A minibinder against a putative cytochrome c from Acidocella

The binder covered a patch of the Acidocella putative cytochrome c made of a helical face and the loops beside it, with aromatic side chains in the middle and a lysine on either side. Nothing was measured at the bench, and all structures and effects on binding were computed.

Target sequence: MSFQKIASKTALLTLFSLAAFTPGQAACPSGGIYSSAQAQAGMSVYNDKCASCHNADMSGNSGPALAGPKFQAYLQFTKITASQLESFIATQMPADAPGSLTDTQYKDIFAYILSYNHYPAGTADMTNDGLSCLNMLPYPGKAQ

Starting binder, 63 residues: NLEGVMKQAADAIKQLQKRLAQLENQYVTGSKFSSEEEYQASVKDSAEAFQKFLRLLEEEAKQ

Here is the predicted structure of the unmutated complex.
Amino acid sequence: MSFQKIASKTALLTLFSLAAFTPGQAACPSGGIYSSAQAQAGMSVYNDKCASCHNADMSGNSGPALAGPKFQAYLQFTKITASQLESFIATQMPADAPGSLTDTQYKDIFAYILSYNHYPAGTADMTNDGLSCLNMLPYPGKAQ
Amino acid sequence: NLEGVMKQAADAIKQLQKRLAQLENQYVTGSKFSSEEEYQASVKDSAEAFQKFLRLLEEEAKQ
């Protein structure tokens, strides 16, 4: 619409039949934004660094749930983006040693959380740009 | 774990305040909503989801 309108204005002035096509807008991968290998690596780091507060099944304990109905409700009222949630984890977690892990470890952990919640995997590892491609809602996890 | 539940409730209130402020800004700047009805629907959606979160958190505190 807007892009077509801009291109149409230019083409109209030139009377150039045509080639009025919109370039592909596929800045985002067609599949998921993390790889299965990344999620597998993230499971090990999650169990080592996160599960004591969030439980192995992500149901929460001293820390909040990271899967299930409470997590879904949190996503729904906050509308937090994937980028915002990953950044919060990377800067604030683990609570006793915030920001103490590597960027790769934080992305692996987030990939595991996404995988556990049934967000689809893709073929490439997560990047900061890729995080903007994932909508956390609608929530794909199963009702508990 | 009552201590963890109370902390989660306090954090959730802060996050709701951020969300409501974002919605208000989007409405007054015209950046998202084409009508007041759309704005009020989004406020209601966030409020309902927040109430559900608190109910689930309250049920956890009873365990």

At the start, two binder helices met this surface. Target Phe77 lay against Ala12, Gln15 and Leu16 from the first and Ala49, Phe50 and Phe53 from the second. Binder Asp45 and Glu60 formed salt bridges with target Lys79 and Lys70, respectively. Each substitution was made in the current lead, the best design up to that point, and compared with it.

Trial 1. For the Asn1 to Ser variant, predicted affinity stayed about level with that of the starting design. Neither residue, in the loop at the binder's N-terminus, held a steady contact with the target, so exchanging one small polar group for another probably mattered little. Asn1 was retained.

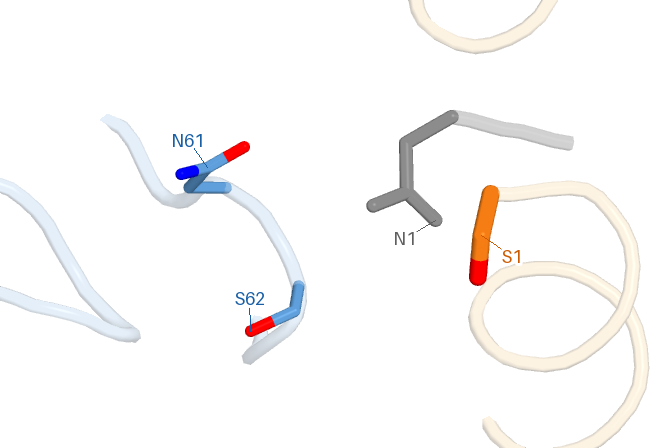
Binder Asn1 to Ser, with the old side chain in gray, the new one in orange, and target Asn61 and Ser62 in blue. Throughout, dashed lines are the polar contacts of just the one model drawn; the description keeps to bonds found in a majority of the models.

Trial 2. The model estimated that Ala49 to Ile greatly diminished binding. The alanine methyl, on the second helix, had rested against target Gln76 and Phe77, whereas the variant could not be placed on the target with confidence. A branched side chain was probably too bulky for so close an approach, and alanine stayed.

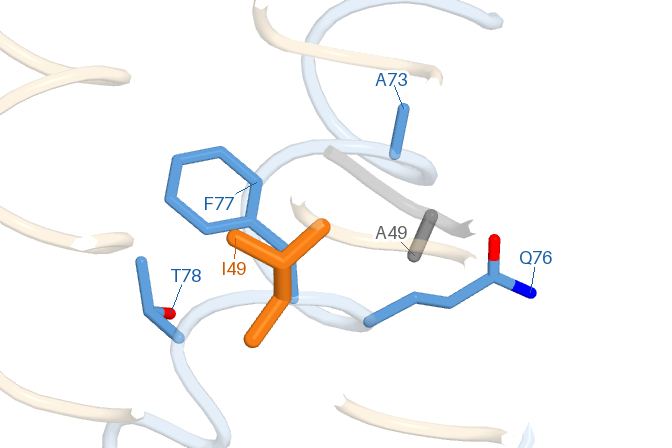
Ala49 to Ile, superposed on the earlier design's pose, with target Ala73, Gln76, Phe77 and Thr78.

Trial 3. With Phe53 to Gly, the complex was predicted to be far less stable. The ring had reached from the second helix to target Lys70, Ala73, Tyr74 and Phe77, and without it no reliable binding mode emerged. Glycine presumably hollowed out the middle of the interface and may also have loosened the helix. It was not kept.

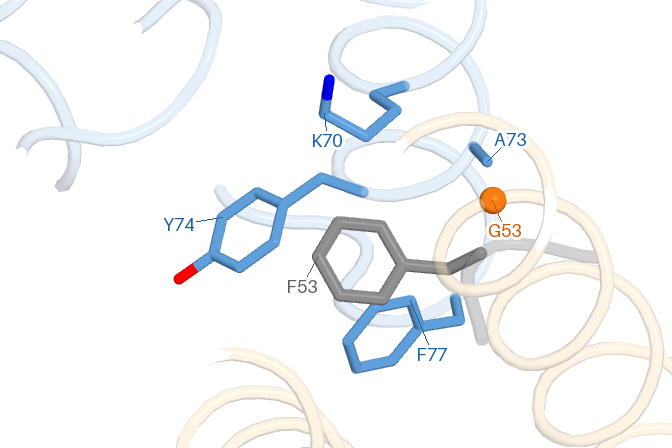
Phe53 to Gly, overlaid on the earlier pose, with target Lys70, Ala73, Tyr74 and Phe77.

Trial 4. Leu57 to Lys gave a large loss in computed affinity. This second-helix leucine had only grazed target Lys70, yet the variant had no well-defined position on the target. So slight a contact hardly explained the loss, though placing a positive charge beside Lys70 may have been the trouble. Leucine remained.

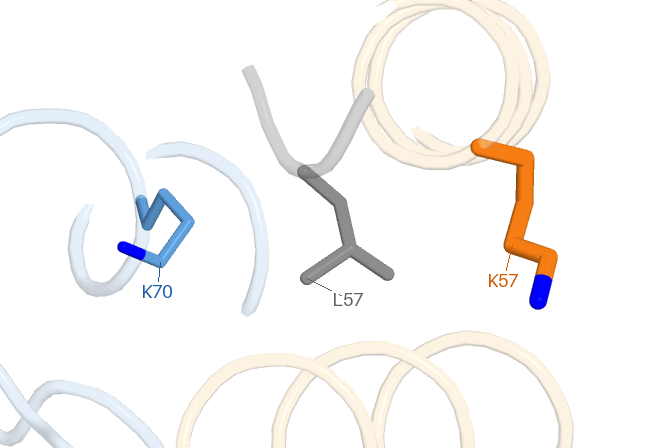
Leu57 to Lys, superposed on the earlier pose, beside target Lys70.

Trial 5. The point about Ser46 to Tyr was that it greatly weakened the modelled interaction. Serine, on the second helix, had just brushed target Phe77, and with tyrosine the arrangement of the complex became uncertain. There was probably no room for another ring so near Phe77, and the substitution was dropped.

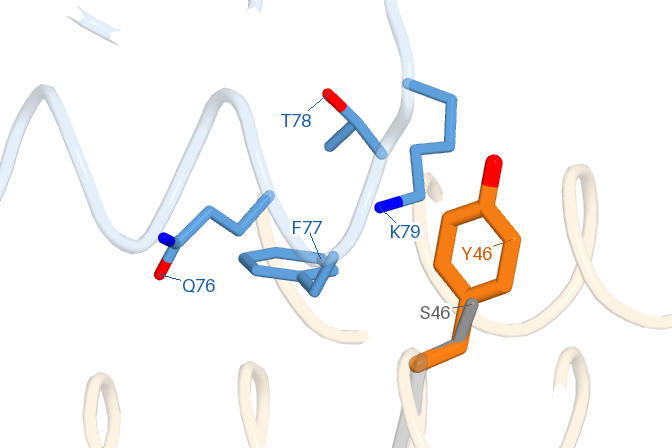
Ser46 to Tyr, overlaid on the earlier pose, with target Gln76, Phe77, Thr78 and Lys79.

Trial 6. On changing Gln8 to Met, predicted recognition of the target deteriorated sharply. Glutamine, on the first helix, had lain against Pro64 in the target loop, while the variant could not be docked convincingly. The two side chains are similar in length, which suggested that the polar amide mattered beside this loop. Gln8 stayed.

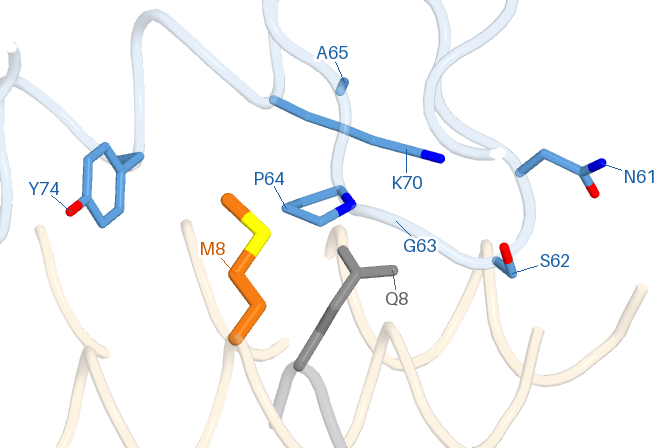
Gln8 to Met, with the target loop from Asn61 through Ala65, plus Lys70 and Tyr74.

Trial 7. For the Glu60 to Trp variant, predicted affinity fell far below that of the current lead. The second-helix glutamate had paired with target Lys70, and no trustworthy pose was found once it was replaced. Losing the salt bridge and accommodating a large indole could both have contributed. The lead kept its glutamate.

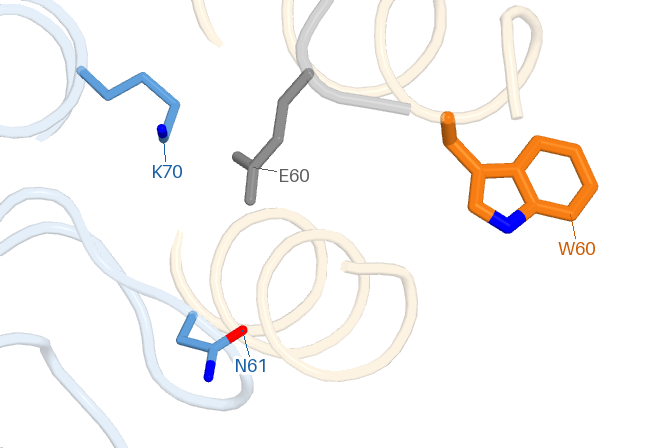
Glu60 to Trp, superposed on the earlier pose, with target Asn61 and Lys70.

Trial 8. By the model's estimate, Ala49 to Asp severely diminished binding. As with isoleucine, the alanine's fit against target Gln76 and Phe77 gave way to an ill-defined complex. Burying a carboxylate against a ring is costly, but the poor showing of both a nonpolar and a charged replacement pointed to size as the shared problem. Alanine was again retained.

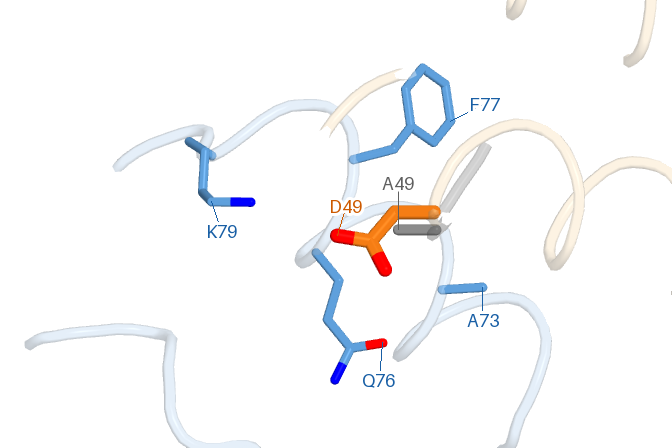
Ala49 to Asp, with target Ala73, Gln76, Phe77 and Lys79.

Trial 9. With Phe53 to Tyr, the complex was predicted to be more stable, and this variant became the current lead. Tyrosine kept the ring's contacts with target Lys70, Ala73, Tyr74 and Phe77, while binder Gln15 lost its packing against target Tyr74. These contacts did not explain the gain, although a hydroxyl may suit the partly polar surroundings of the ring.

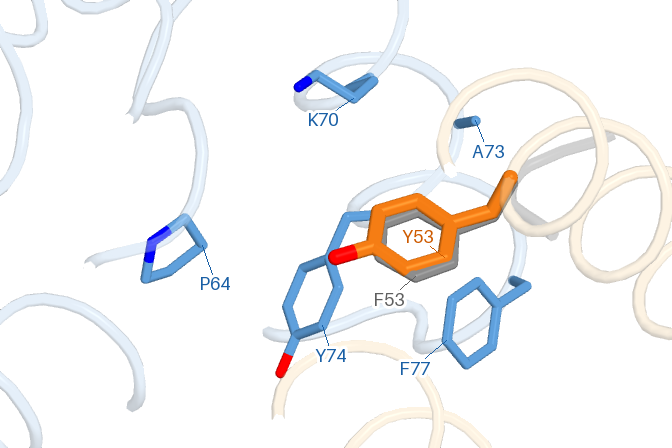
Phe53 to Tyr, with target Pro64, Lys70, Ala73, Tyr74 and Phe77.

Trial 10. Leu56 to Tyr brought a large loss in predicted affinity. Leucine, on the second helix, had sat against target Pro69 and Lys70, and tyrosine touched both and reached Ala73 as well. The contacts gave no clear reason for the loss, but the larger, rigid ring may have fitted this edge awkwardly. Leu56 stayed.

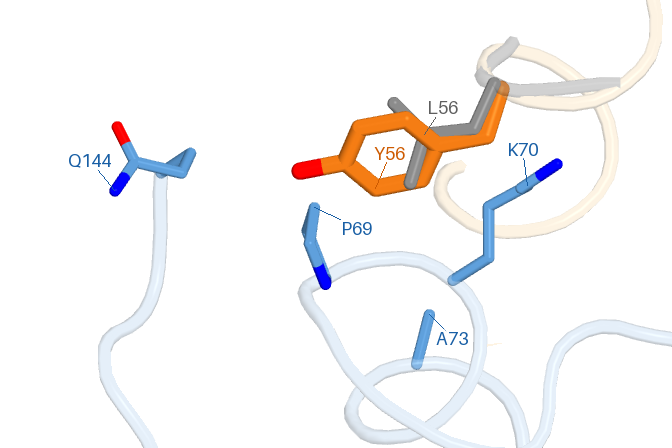
Leu56 to Tyr, with target Pro69, Lys70, Ala73 and Gln144.

Trial 11. The effect of Ala12 to Thr was to weaken the modelled interaction greatly. This first-helix alanine had packed directly against target Phe77, and the variant found no dependable placement. Threonine's branch close to the backbone probably crowded the ring, and threonine also favors a helix less than alanine does. It was set aside.

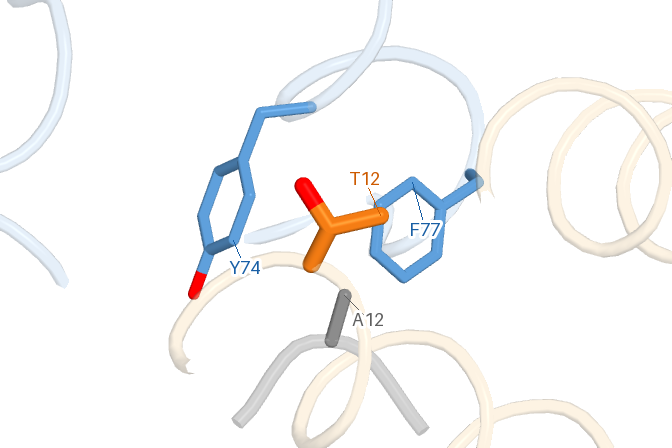
Ala12 to Thr, overlaid on the earlier pose, with target Tyr74 and Phe77.

Trial 12. On changing Asp11 to Phe, predicted recognition improved greatly. Aspartate, on the first helix, had made no lasting contact, whereas phenylalanine settled against target Pro64, Tyr74 and Phe88. Nearby, binder Lys7 now met target Ser62, binder Gln8 gained a hydrogen bond to target Lys70, and binder Gln15 returned to target Tyr74. The ring apparently covered an unused hydrophobic patch and helped seat the helix. This variant became the current lead.

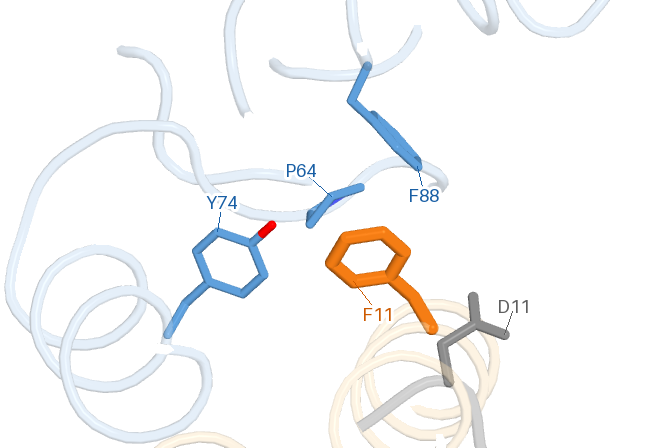
Asp11 to Phe, with target Pro64, Tyr74 and Phe88.

Trial 13. For the Gln8 to Glu variant, computed affinity fell, and the lead was unchanged. Glutamine had touched target Pro64 and hydrogen-bonded to Lys70 and the backbone of Asn61. Glutamate lay against Pro64 and Lys70 and formed a salt bridge with the latter, but lost the backbone bond, plausibly because it lacks the amide's donor. Binder Lys7 and Ala12 also lost their packing with target Ser62 and Phe77, respectively.

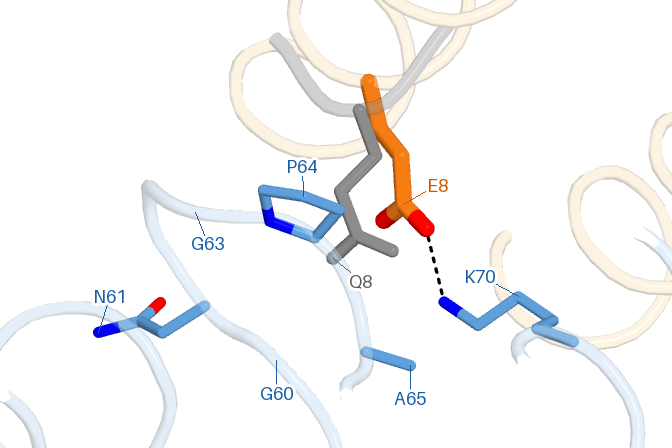
Gln8 to Glu, with target residues including Gly60, Asn61, Pro64 and Lys70.

Trial 14. The model estimated that Gln15 to Ile greatly diminished binding. Glutamine had stretched from the first helix across target Tyr74 and Phe77, while isoleucine kept Phe77 but traded Tyr74 for Thr78. A longer, unbranched side chain seemed better able to span both rings, and glutamine was retained.

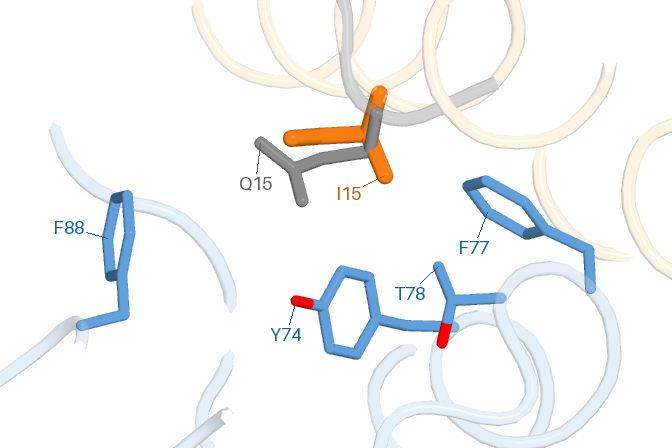
Gln15 to Ile, with target Tyr74, Phe77, Thr78 and Phe88.

Trial 15. With Gly4 to Gln, the complex was predicted to be about as stable as before. Glycine, early in the first helix, had scarcely reached target Asn61 and Ser62, whereas glutamine leaned on Asn61 and hydrogen-bonded to it. A peripheral bond like this may only repay the cost of displacing water and ordering a flexible side chain. It was not carried forward.

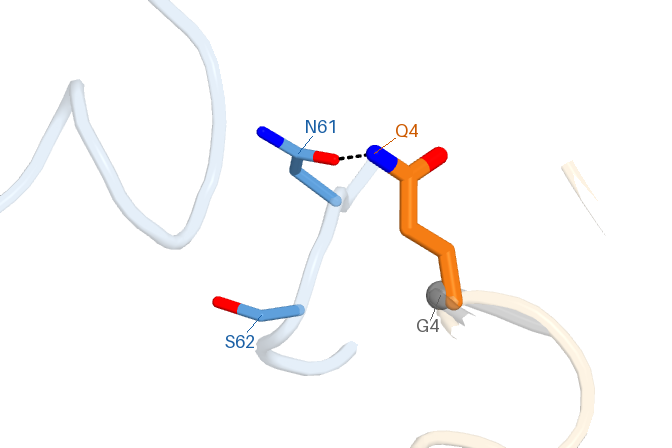
Gly4 to Gln, with target Asn61 and Ser62.

Trial 16. Ala12 to Gly gave a gain in predicted affinity, and the variant became the current lead. Alanine's packing against target Phe77 dwindled to a glancing touch, so added contact at this position was not the reason. Together with the threonine result, this suggested a tight spot where removing even a methyl let the neighboring side chains fit better.

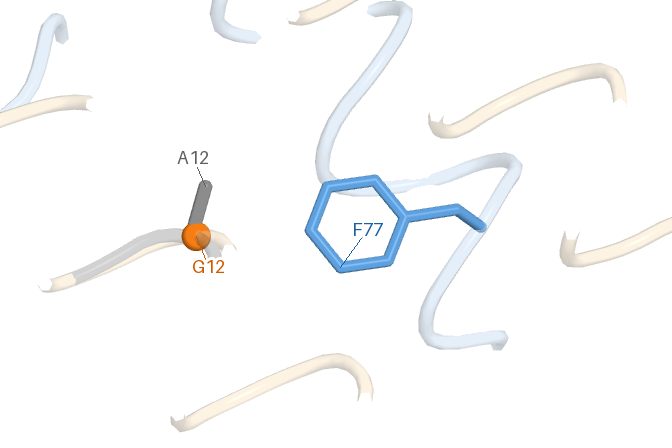
Ala12 to Gly, beside target Phe77.

Trial 17. As for Leu56 to Ile, it left the modelled interaction essentially alone. Both isomers rested on target Pro69 and Lys70, and binder Glu60 gained some packing against that lysine with no evident benefit. Given the result with tyrosine, the site seemed to prefer a medium-sized aliphatic group, however it was branched. The lead kept leucine.

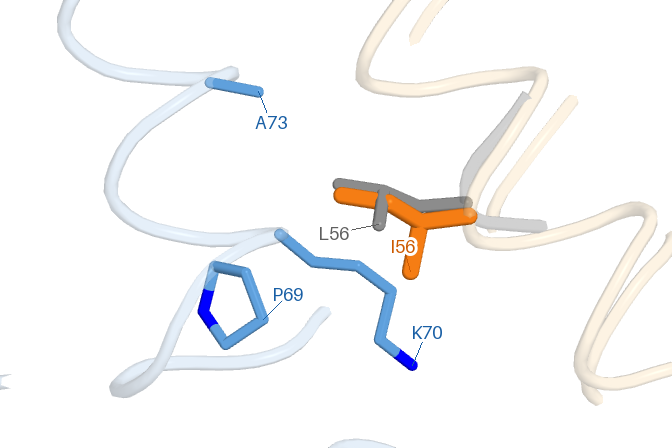
Leu56 to Ile, with target Pro69, Lys70 and Ala73.

Trial 18. On changing Phe11 to Met, predicted recognition deteriorated sharply. Where the ring had covered target Pro64, Tyr74 and Phe88, methionine made no persistent contact, and binder Arg19 also lost its packing against target Thr78. Hydrophobicity alone appeared insufficient without a broad, rigid face, and phenylalanine stayed.

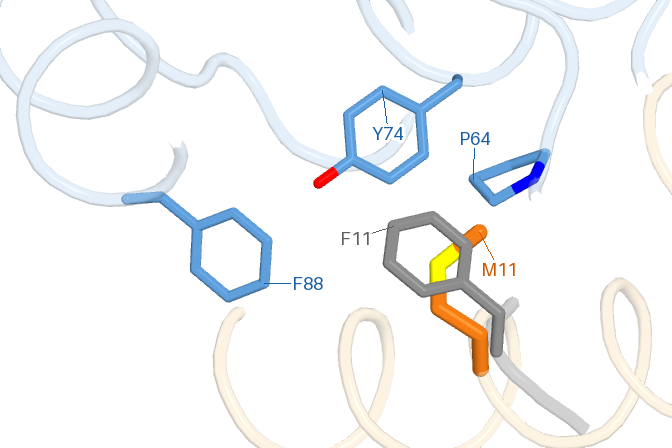
Phe11 to Met, with target Pro64, Tyr74 and Phe88.

The best design overall was the one from trial 16, carrying Phe53 to Tyr, Asp11 to Phe and Ala12 to Gly. It was predicted to bind far better than the start, and its interface was modelled with confidence.

Final binder sequence: NLEGVMKQAAFGIKQLQKRLAQLENQYVTGSKFSSEEEYQASVKDSAEAFQKYLRLLEEEAKQ

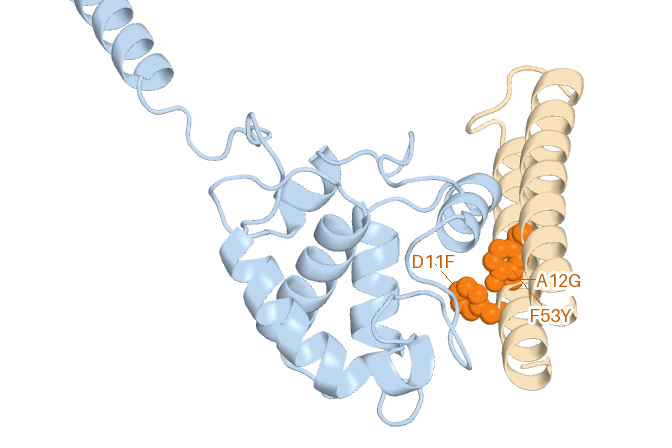
The whole final complex, with the target in pale blue, the binder in pale orange, and the side chains that differ from the start as orange spheres.

Against this target, the predictions favored two aromatic anchors on the binder: Phe11 over target Pro64, Tyr74 and Phe88, and Tyr53 across target Lys70, Ala73, Tyr74 and Phe77. They also favored small residues where the binder came close to Phe77, namely Gly12, Ser46 and Ala49, with Leu16 and Phe50 completing the packing around that ring. In the final model, Ser46 also hydrogen-bonded to the Phe77 backbone.

Around this core, the preferred binder had Gln8 bonding to target Lys70 and the Asn61 backbone, Gln15 spanning target Tyr74 and Phe77, and leucine or isoleucine at position 56. Binder Glu60 and Asp45 paired with the flanking target lysines, although Asp45 was never varied. The predictions argued against added bulk at binder positions 12, 46, 49 and 56, a positive charge at 57, and giving up the ring at 11 or 53, the glutamine at 8 or 15, or the acid at 60.